# Designing an antibody Fv against UPF0102 protein COU91_01690

The target was UPF0102 protein COU91_01690 from unclassified Candidatus Saccharibacteria, or possibly one domain of it.

Target sequence: MKTTARGNQAETAVAQQLAHEGYEIIAQNWKTSRCEIDVVARKRGIVYFVEVKYRGSMAQGTGLDYITPSKLRRLHFSARVWNQHHGWEGDWRILAAAVTTDGQDYIVQEIIELE

Starting heavy (HC) and light (LC) chains, each numbered sequentially: VH: QVQLQESGPGLVKPSETLSLTCTVSGGSNAIRLNRWGWIRQPPGKGLEWIGSIYSTGSTSYNPSLKSRVTISVDTSKNQFSLKMNSMTAADTAVYYCARELFIPRVSGDNQSSNIFLYWGQGTLVTVSS VL: QSALTQPPSVSGAPGQRVAISCTGSSAFSIGSFMVHWYQQLPRTAPKLLIYGNSKRLSGVPDRFSGSQSGTSASLVITGLQPEDEADYFCQSLDRSLSELVFGTGTKVTVL

A model of the two together, with the target as the first chain:
């Protein structure tokens, strides 16, 4: 599906940016029967679970500011599933990344840390 | 819309240290994990990249300025700063802060690059002897 | 000295075509040469026009186009208009020094 192909390219763009900033990329598109995580990265003993939001345009300001409380709870659930599956007991954070495209390249517009 | 605003003294004496701050506004209170740059332009002349910083403190500097430049970030205040030691008349310039974007190549080769998308209005710094 | 060289000025009458070259030193032959272009109107901050050699930022008129070959890049303005009178800068990454480098700049004059 074309949506899946764009989703993979957006996740790769985020992973490349994080790697450029010194993060170790642990996984992309990590899935179980109960959840999925777009990117998992680690830096300085902290694991980061990254939700990638694909947008056609950032002009309306509809990006990361619209992550609903229910979506945030699902992200926390997915993080805990990953931690349990991998035996991770250290610090972890949830990030959200907004990605736009000009039709060919994917641009990471913003990365924020979520509570 | 993200906005950047430079602040600091417009006049610096020779041999003293320039200190500028860029304040980022126009977003949520969430901690931003972004890359920012400082660029300067002497009057009537071209643009010179000074250095860049990522929110966790990783820096890169123009090799010709590296010995006297320090860039820092305070993510809790959405601010990043430039310190430049040993100012001379040659350092008189408009100083810009900018939001730096990383352009990954996700289709094709693995080359990446950096651009400056959002710029502050600039602040003139004069070094007066 | 900048490692990216541009002509100091170019000029054209309204409606004409102008081209601005951006030539990298041999240091830019290491890997792909990727060039970005900025417009600086008088007394304003630079504004990104084209990135990734040829990609126009949203809102940039299609009379602006970019291309790249080897260690040389070009910004072309067709249908030149009075508001195009500005300074234009190319920019790239010098991978050997991990240095972001701006070109020497070109003043476009509309006659």
């Amino acid at each position: 599906m074309k949506t899946t192909a764009r989703g993979n390219q957006a996740e790769t763009a985020v992973a490349q940016q994080l790697a450029h900033e010194g993060y170790e990329i642990i996984a992309q598109n990590w899935k179980t029967s109960r959840c999925e995580i777009d990117v998992v990265a680690r830096k300085r003993g902290i694991v980061y679970f990254v939700e990638v939001k694909y947008r056609g345009s950032m002009a309306q300001g509809t990006g990361l500011d619209y992550i609903t409380p229910s979506k945030l709870r699902r992200l926390h659930f997915s993080a805990r599933v990953w931690n349990q599956h991998h035996g991770w007991e250290g610090d972890w954070r949830i990030l959200a990344a907004a990605v736009t495209t000009d039709g060919q390249d994917y641009i990471v517009q913003e990365i924020i840390e979520l509570e | 819309q993200v906005q950047l605003q430079e602040s600091g003294p417009g006049l610096v004496k020779p041999s003293e240290t320039l200190s500028l701050t860029c304040t980022v506004s126009g977003g949520s209170n969430a901690i931003r994990l972004n890359r920012w740059g400082w660029i300067r332009q002497p009057p009537g002349k071209g643009l010179e990249w000074i250095g860049s910083i990522y929110s966790t403190g990783s820096t890169s500097y123009n090799p010709s300025l590296k010995s006297r430049v320090t860039i820092s970030v305070d993510t809790s205040k959405n601010q990043f700063s430039l310190k430049m030691n040993s100012m001379t008349a040659a350092d008189t310039a408009v100083y810009y802060c900018a939001r730096e974007l990383f352009i990954p190549r996700v289709s094709g080769d693995n080359q990446s690059s950096n651009i400056f998308l959002y710029w502050g209005q600039g602040t003139l710094v004069t070094v007066s002897s | 000295q900048s490692a990216l060289t541009q002509p100091p000025s170019v000029s054209g009458a309204p409606g004409q075509r102008v081209a601005i070259s951006c030539t990298g030193s041999s240091a830019f032959s290491i890997g792909s040469f990727m060039v970005h272009w900025y417009q600086q109107l008088p007394r304003t901050a630079p504004k990104l026009l084209i990135y990734g050699n040829s990609k126009r930022l949203s809102g940039v008129p299609d009379r602006f186009s970019g291309s790249q070959s080897g260690t040389s890049a070009s910004l072309v303005i067709t249908g030149l208009q009075p508001e195009d009178e500005a300074d234009y800068f190319c920019q790239s990454l010098d991978r050997s020094l991990s240095e972001l480098v701006f070109g020497t700049g070109t003043k476009v004059t509309v006659l």

All structures and binding changes described here were predicted by computation, not measured in the lab.

## CDR-H1 and CDR-H2

The first candidate, HC Leu33Trp, had a favorable predicted effect on binding. In CDR-H1, leucine had packed against the target's Leu95 and Ile111 and shared a backbone hydrogen bond with Ile111. Tryptophan gave up that bond but kept the packing, extended it to Tyr48, Ile112 and Glu113, and hydrogen-bonded to Glu113. Its broad ring probably covered this largely hydrophobic patch more fully. The candidate became the parent, the best design so far and the basis for further substitutions.

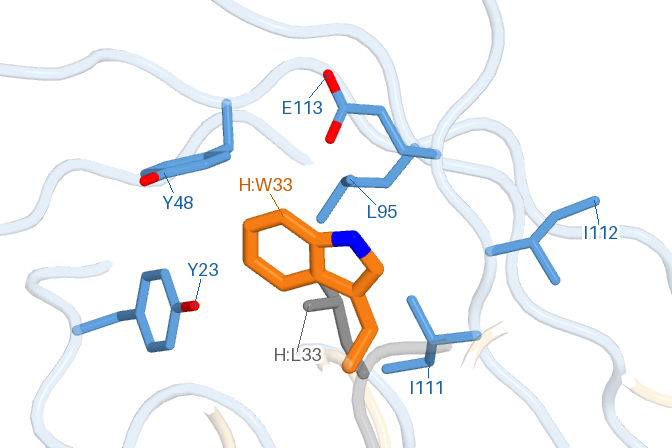
HC Leu33Trp near the target's Tyr48, Leu95 and Ile111, with the old side chain gray, the new one orange and target residues blue. Each close-up shows one of several predicted models, with close polar atoms joined by dashes; the text follows the consensus of the predictions, so the two can differ.

HC Gly57Asp/Ser58Asn, in CDR-H2, also seemed to help binding in the model. Gly57 had made no steady contact, whereas aspartate formed a salt bridge with the target's Arg44. Position 58 traded a hydrogen bond to the target's Lys43 for bonds to Glu21, including its backbone. Either change could have supplied the gain, and both were carried forward.

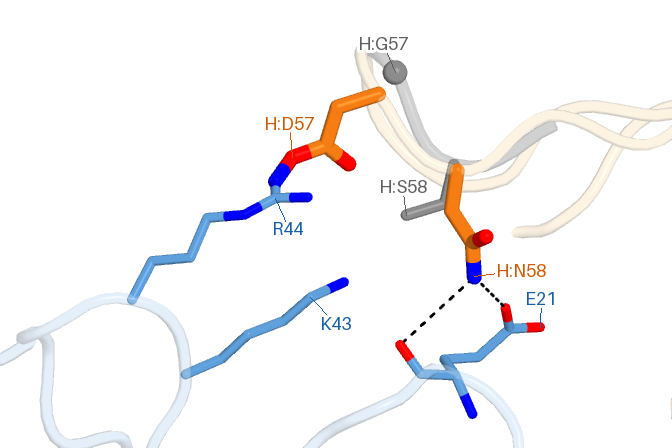
HC Gly57Asp/Ser58Asn with the target's Glu21, Lys43 and Arg44.

HC Asn58Tyr/Leu117Asn brought a large decline in predicted affinity from the parent. Tyr58 only grazed the target's Glu21, and nearby HC Tyr54 lost its hold on the target's Tyr23. In CDR-H3, position 117 lost a faint contact with the target's Gln109. The bulky tyrosine may have disrupted CDR-H2's fit, but the two effects could not be separated.

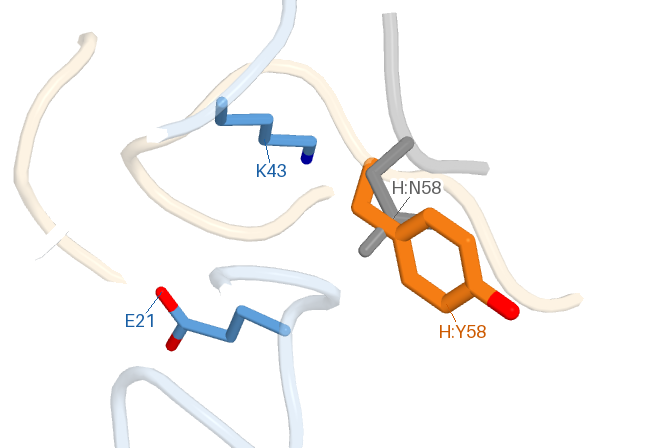
HC Asn58Tyr with the target's Glu21 and Lys43.

## The target's strand around Gln109 and Ile111

Predicted binding deteriorated after HC Asn29Tyr/Arg99Ser. In CDR-H1, Asn29 had packed on the target's Ile112 and hydrogen-bonded to the Glu113 backbone; tyrosine engaged Glu110 instead. In CDR-H3, Arg99 had hydrogen-bonded to the backbone of the target's Gln109, while serine made no steady contact, plausibly because it was too short. Neither substitution was kept.

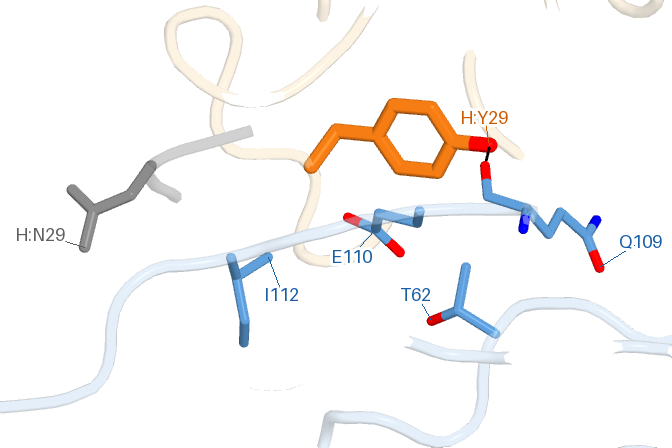
HC Asn29Tyr near the target's Glu110 and Ile112, with the old binder laid onto the new pose.

The HC Asn34Arg/Phe102Asp pair severely compromised predicted affinity. In the parent, Asn34 of CDR-H1 hydrogen-bonded to the target's Ile111 backbone, and Phe102 of CDR-H3 lay against helix residues Gln16, Gln17 and His20. The candidate could not be placed confidently, so its contacts were unknown. Replacing an aromatic ring with a small charged group could have been costly, as could accommodating arginine.

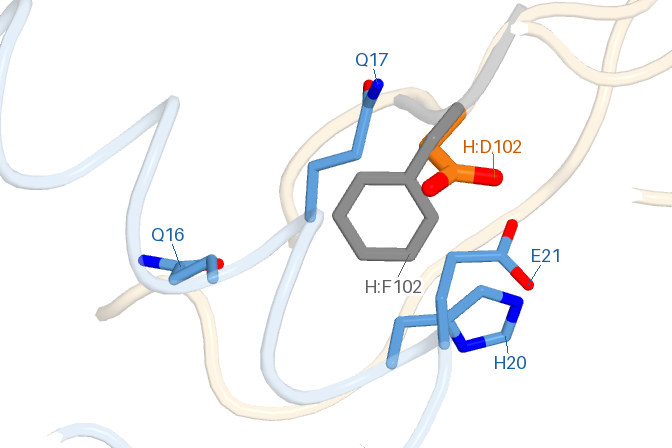
HC Phe102Asp near the target's Gln16, Gln17 and His20, with the variant laid onto the earlier design's pose.

For HC Trp33Tyr/Tyr54Asp, the verdict was much poorer predicted binding. The binder adopted a different pose, with Tyr33 away from the hydrophobic patch and only brushing the target's Gln60 to Gly63 and Asp65. Tyr54 had packed on the target's Glu21 and Tyr23 and hydrogen-bonded to the latter; aspartate held neither. Charge repulsion from Glu21 may have contributed, though two aromatic contacts were altered at once.

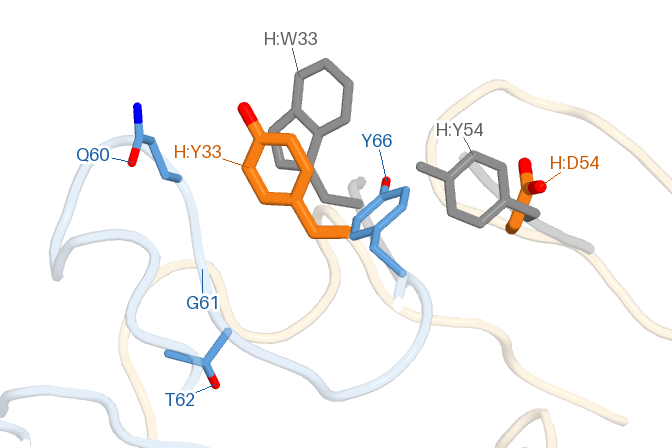
HC Trp33Tyr/Tyr54Asp with the target's Gln60, Gly61, Thr62 and Tyr66, the old binder laid onto the new pose.

HC Asn34Gln alone had an unfavorable predicted effect. Glutamine preserved the hydrogen bond to the target's Ile111 backbone and added packing on Glu110, while CDR-H3 gained contacts with Gln9 and Ala13. These contacts did not explain the decline, a reminder that touching more of the target need not improve a design.

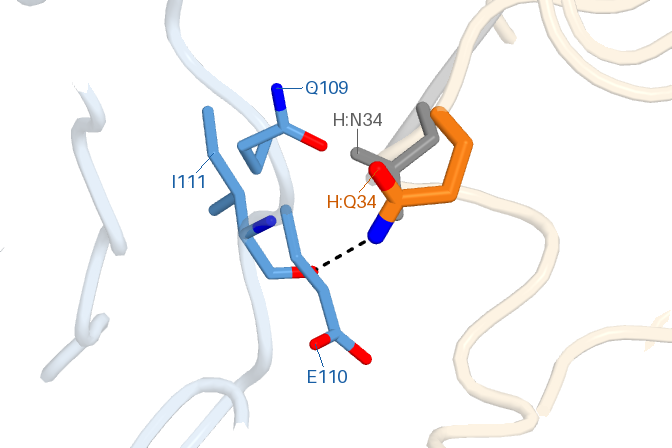
HC Asn34Gln with the target's Gln109, Glu110 and Ile111.

HC Tyr118Ser, at the end of CDR-H3, appeared to hurt modelled binding. Tyrosine had only skimmed the target's Gln109 and serine made no steady contact, yet the pose changed. So small a lost contact explained little; the ring may instead have supported the antibody's own structure.

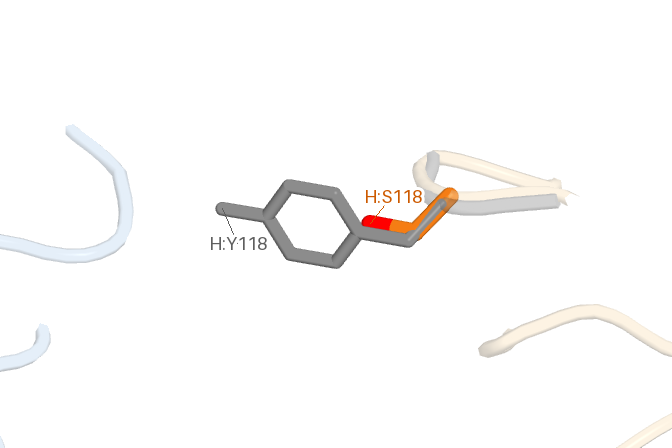
HC Tyr118Ser, with the old binder laid onto the new pose and no target residue close enough to draw.

With HC Trp33Gly, predicted affinity fell far below the parent's. Tryptophan had spanned the target's Tyr48, Arg93, Leu95 and Ile111 to Glu113, whereas glycine, lacking a side chain, kept only a faint contact with Ile111. New contacts elsewhere did not compensate. Together with the gain over leucine, this pointed to position 33 as an anchor that rewarded a large hydrophobic surface.

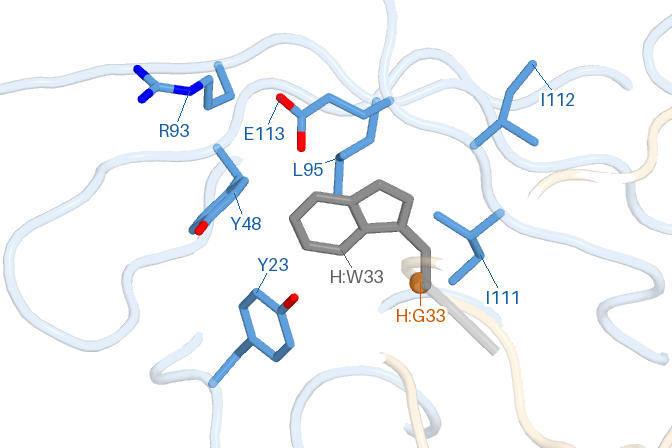
HC Trp33Gly near the target's Tyr48, Arg93, Leu95 and Ile111.

## CDR-H3 and the surrounding contacts

Modelled binding deteriorated sharply after HC Phe102Leu/LC Tyr51Gly. Leucine retained the target's His20 but not Gln16 or Gln17, suggesting that it covered the helix less well than a flat ring. LC Tyr51, a framework residue, had hydrogen-bonded to the target's Asp102 and packed on Ile107; glycine did neither. HC Asn58 and HC Arg105 also lost hydrogen bonds, so no single loss could be blamed.

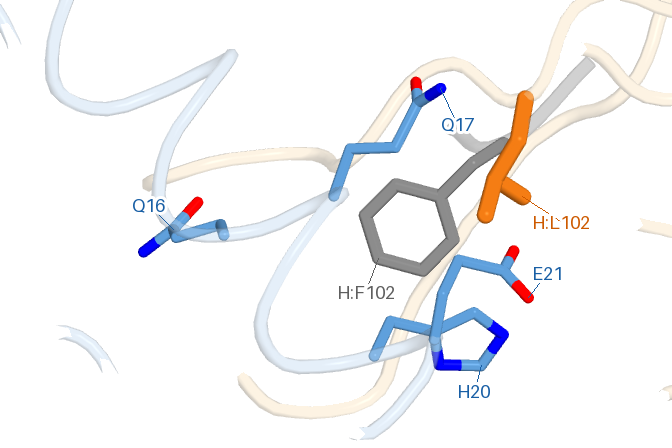
HC Phe102Leu with the target's Gln16, Gln17, His20 and Glu21.

HC Asn29Ser left predicted affinity about the same, and the parent was retained. Serine exchanged asparagine's contacts with the target's Ile112 and Glu113 for a backbone hydrogen bond to Glu110, much as tyrosine had. This made Arg99Ser the likelier cause of the earlier Asn29Tyr/Arg99Ser decline, although tyrosine's bulk was not ruled out.

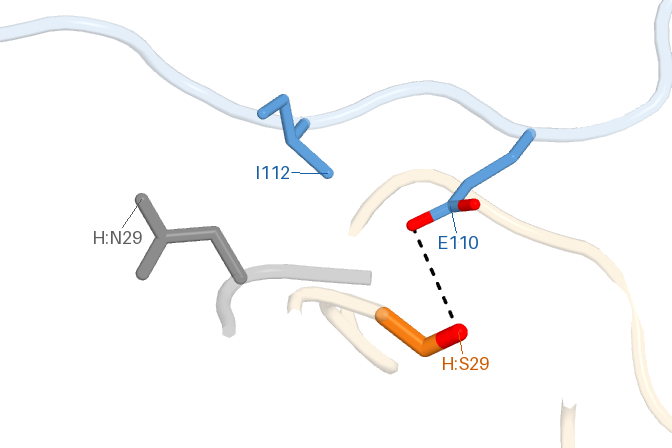
HC Asn29Ser with the target's Glu110 and Ile112, the old binder laid onto the new pose.

LC Tyr51Asn resulted in poorer predicted binding. Asparagine made only glancing contact with the target's Asp102 and Ile107, losing tyrosine's hydrogen bond and packing, and HC Phe102 slipped off the target's Gln16. A short polar side chain apparently could not replace the ring's reach and surface.

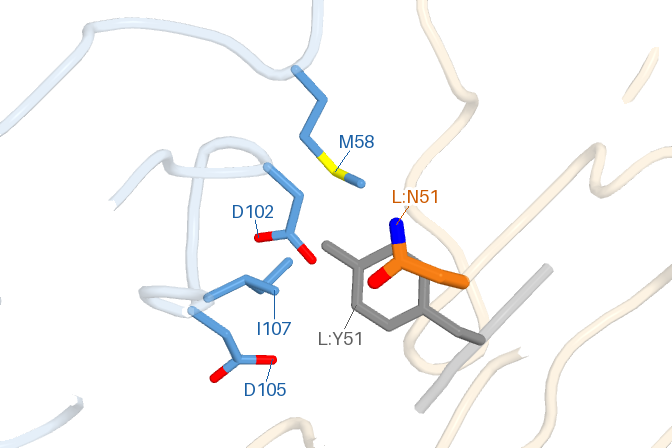
LC Tyr51Asn near the target's Asp102, Asp105 and Ile107.

HC Pro104Leu, in CDR-H3, had a strongly favorable predicted effect. Proline had rested on the target's Gln16; leucine packed against helix residues Thr12 and Ala13 and formed a backbone-to-backbone hydrogen bond with Tyr106. HC Phe102 gained a similar bond with the target's Val108, as well as packing on Ala13.

Proline restricts the backbone and lacks an amide hydrogen, so replacing it probably let the loop pair with the target's strand while leucine fitted against the helix. The gain came despite lost hydrogen bonds from HC Asn58 to the target's Glu21 backbone, HC Arg105 to Gln16, and LC Tyr51 to Asp102. This candidate became the parent.

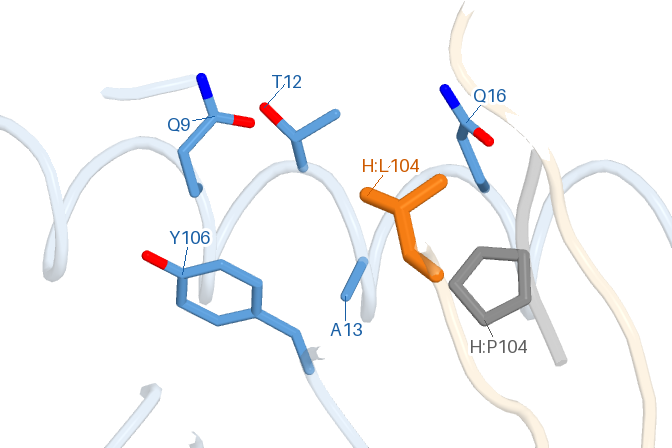
HC Pro104Leu near the target's Thr12, Ala13, Gln16 and Tyr106.

The neighboring HC Arg105Gln seemed not to matter for predicted binding and was not adopted. Arginine had packed on the target's Gln104 and formed a salt bridge with Asp105, while glutamine hydrogen-bonded to Asp105. A neutral polar contact apparently sufficed.

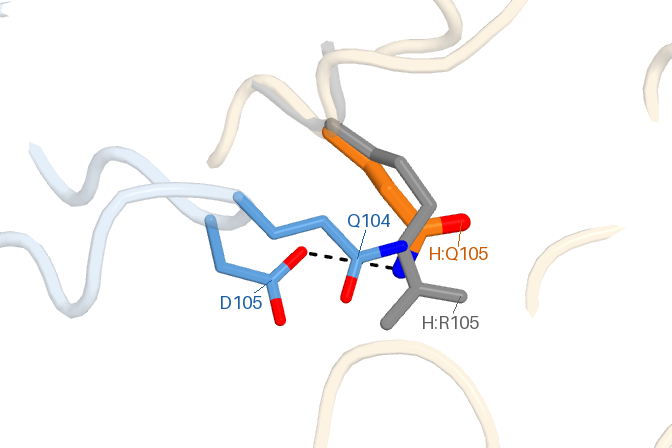
HC Arg105Gln with the target's Gln104 and Asp105.

## Polar contacts of CDR-H1, CDR-L2 and CDR-H2

HC Asn34Tyr/LC Ser58Thr showed no clear departure from the parent in predicted affinity, and was not kept. Tyr34 maintained the hydrogen bond to the target's Ile111 backbone and added packing on Glu110, while HC Trp33 lost contact with Ile112. In CDR-L2, threonine brushed the target's Ser57 and Met58, where serine had made no steady contact. Tyrosine's apparent tolerance argued against size alone explaining the Asn34Gln decline, though the parent and accompanying substitution differed.

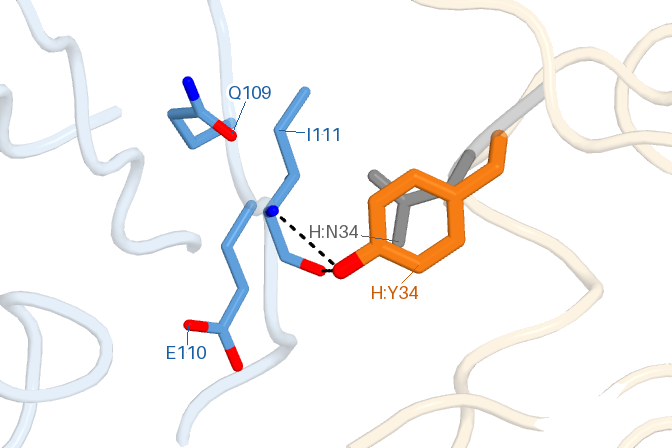
HC Asn34Tyr with the target's Gln109, Glu110 and Ile111.

Predicted binding remained comparable after HC Asp57Asn, so the parent stayed. Aspartate had formed salt bridges with the target's Lys43 and Arg44, whereas asparagine only grazed Arg44. Meanwhile, HC Asn58 regained its hydrogen bond to the target's Glu21 backbone, possibly compensating. The charge at position 57 therefore looked dispensable in this parent.

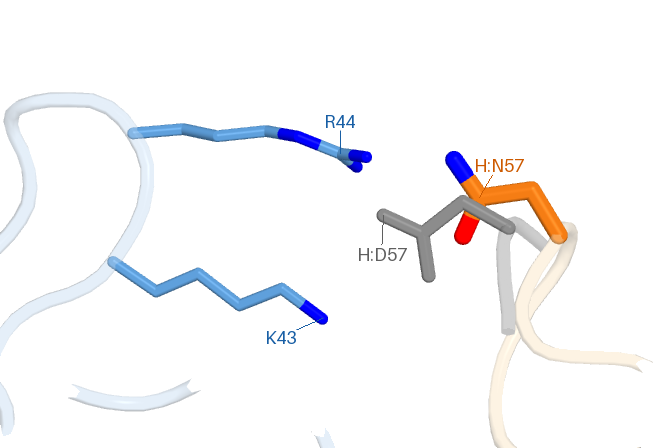
HC Asp57Asn with the target's Lys43 and Arg44.

## The resulting interface

The best design carried HC Leu33Trp/Gly57Asp/Ser58Asn/Pro104Leu and an unchanged LC. It was predicted to bind far better than the starting design, with a confidently modelled interface.

Best design: VH: QVQLQESGPGLVKPSETLSLTCTVSGGSNAIRWNRWGWIRQPPGKGLEWIGSIYSTDNTSYNPSLKSRVTISVDTSKNQFSLKMNSMTAADTAVYYCARELFILRVSGDNQSSNIFLYWGQGTLVTVSS VL: QSALTQPPSVSGAPGQRVAISCTGSSAFSIGSFMVHWYQQLPRTAPKLLIYGNSKRLSGVPDRFSGSQSGTSASLVITGLQPEDEADYFCQSLDRSLSELVFGTGTKVTVL

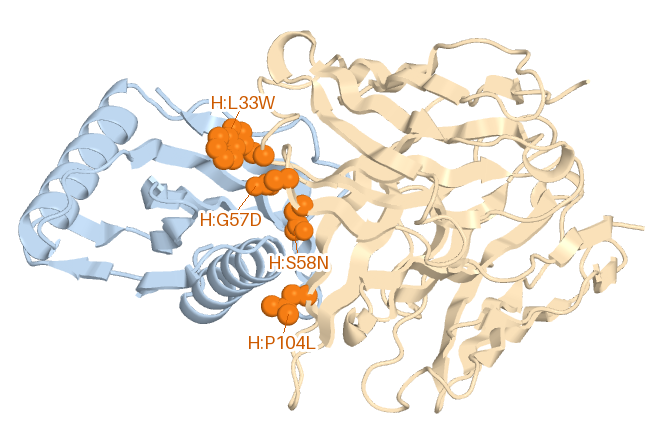
The whole final complex, with the target pale blue, the binder pale orange and side chains that differ from the start as orange spheres.

The predictions most clearly favored two features. One was a large aromatic side chain at HC 33, where tryptophan covered the target's Tyr48, Leu95 and Ile111. The other was leucine in place of proline at HC 104, packing on the target's Thr12 and Ala13 while the CDR-H3 backbone paired with Tyr106 and Val108.

Around these, the predictions favored keeping LC Tyr51 against the target's Ile107, along with HC Tyr118 and HC Asn34. Evidence from paired substitutions, and so less certain, supported HC Phe102 on the target's helix, HC Tyr54 at Tyr23, HC Arg99 reaching the Gln109 backbone and HC Asn58 at Glu21. Neutral polar residues served about as well as charged ones at HC 57 and 105, and serine was tolerated at HC 29.

The main thing to avoid was replacing the interface's aromatic rings with smaller side chains, since every candidate that did so was predicted to bind worse. Overall, the predictions favored broad packing and backbone pairing more than any salt bridge tested.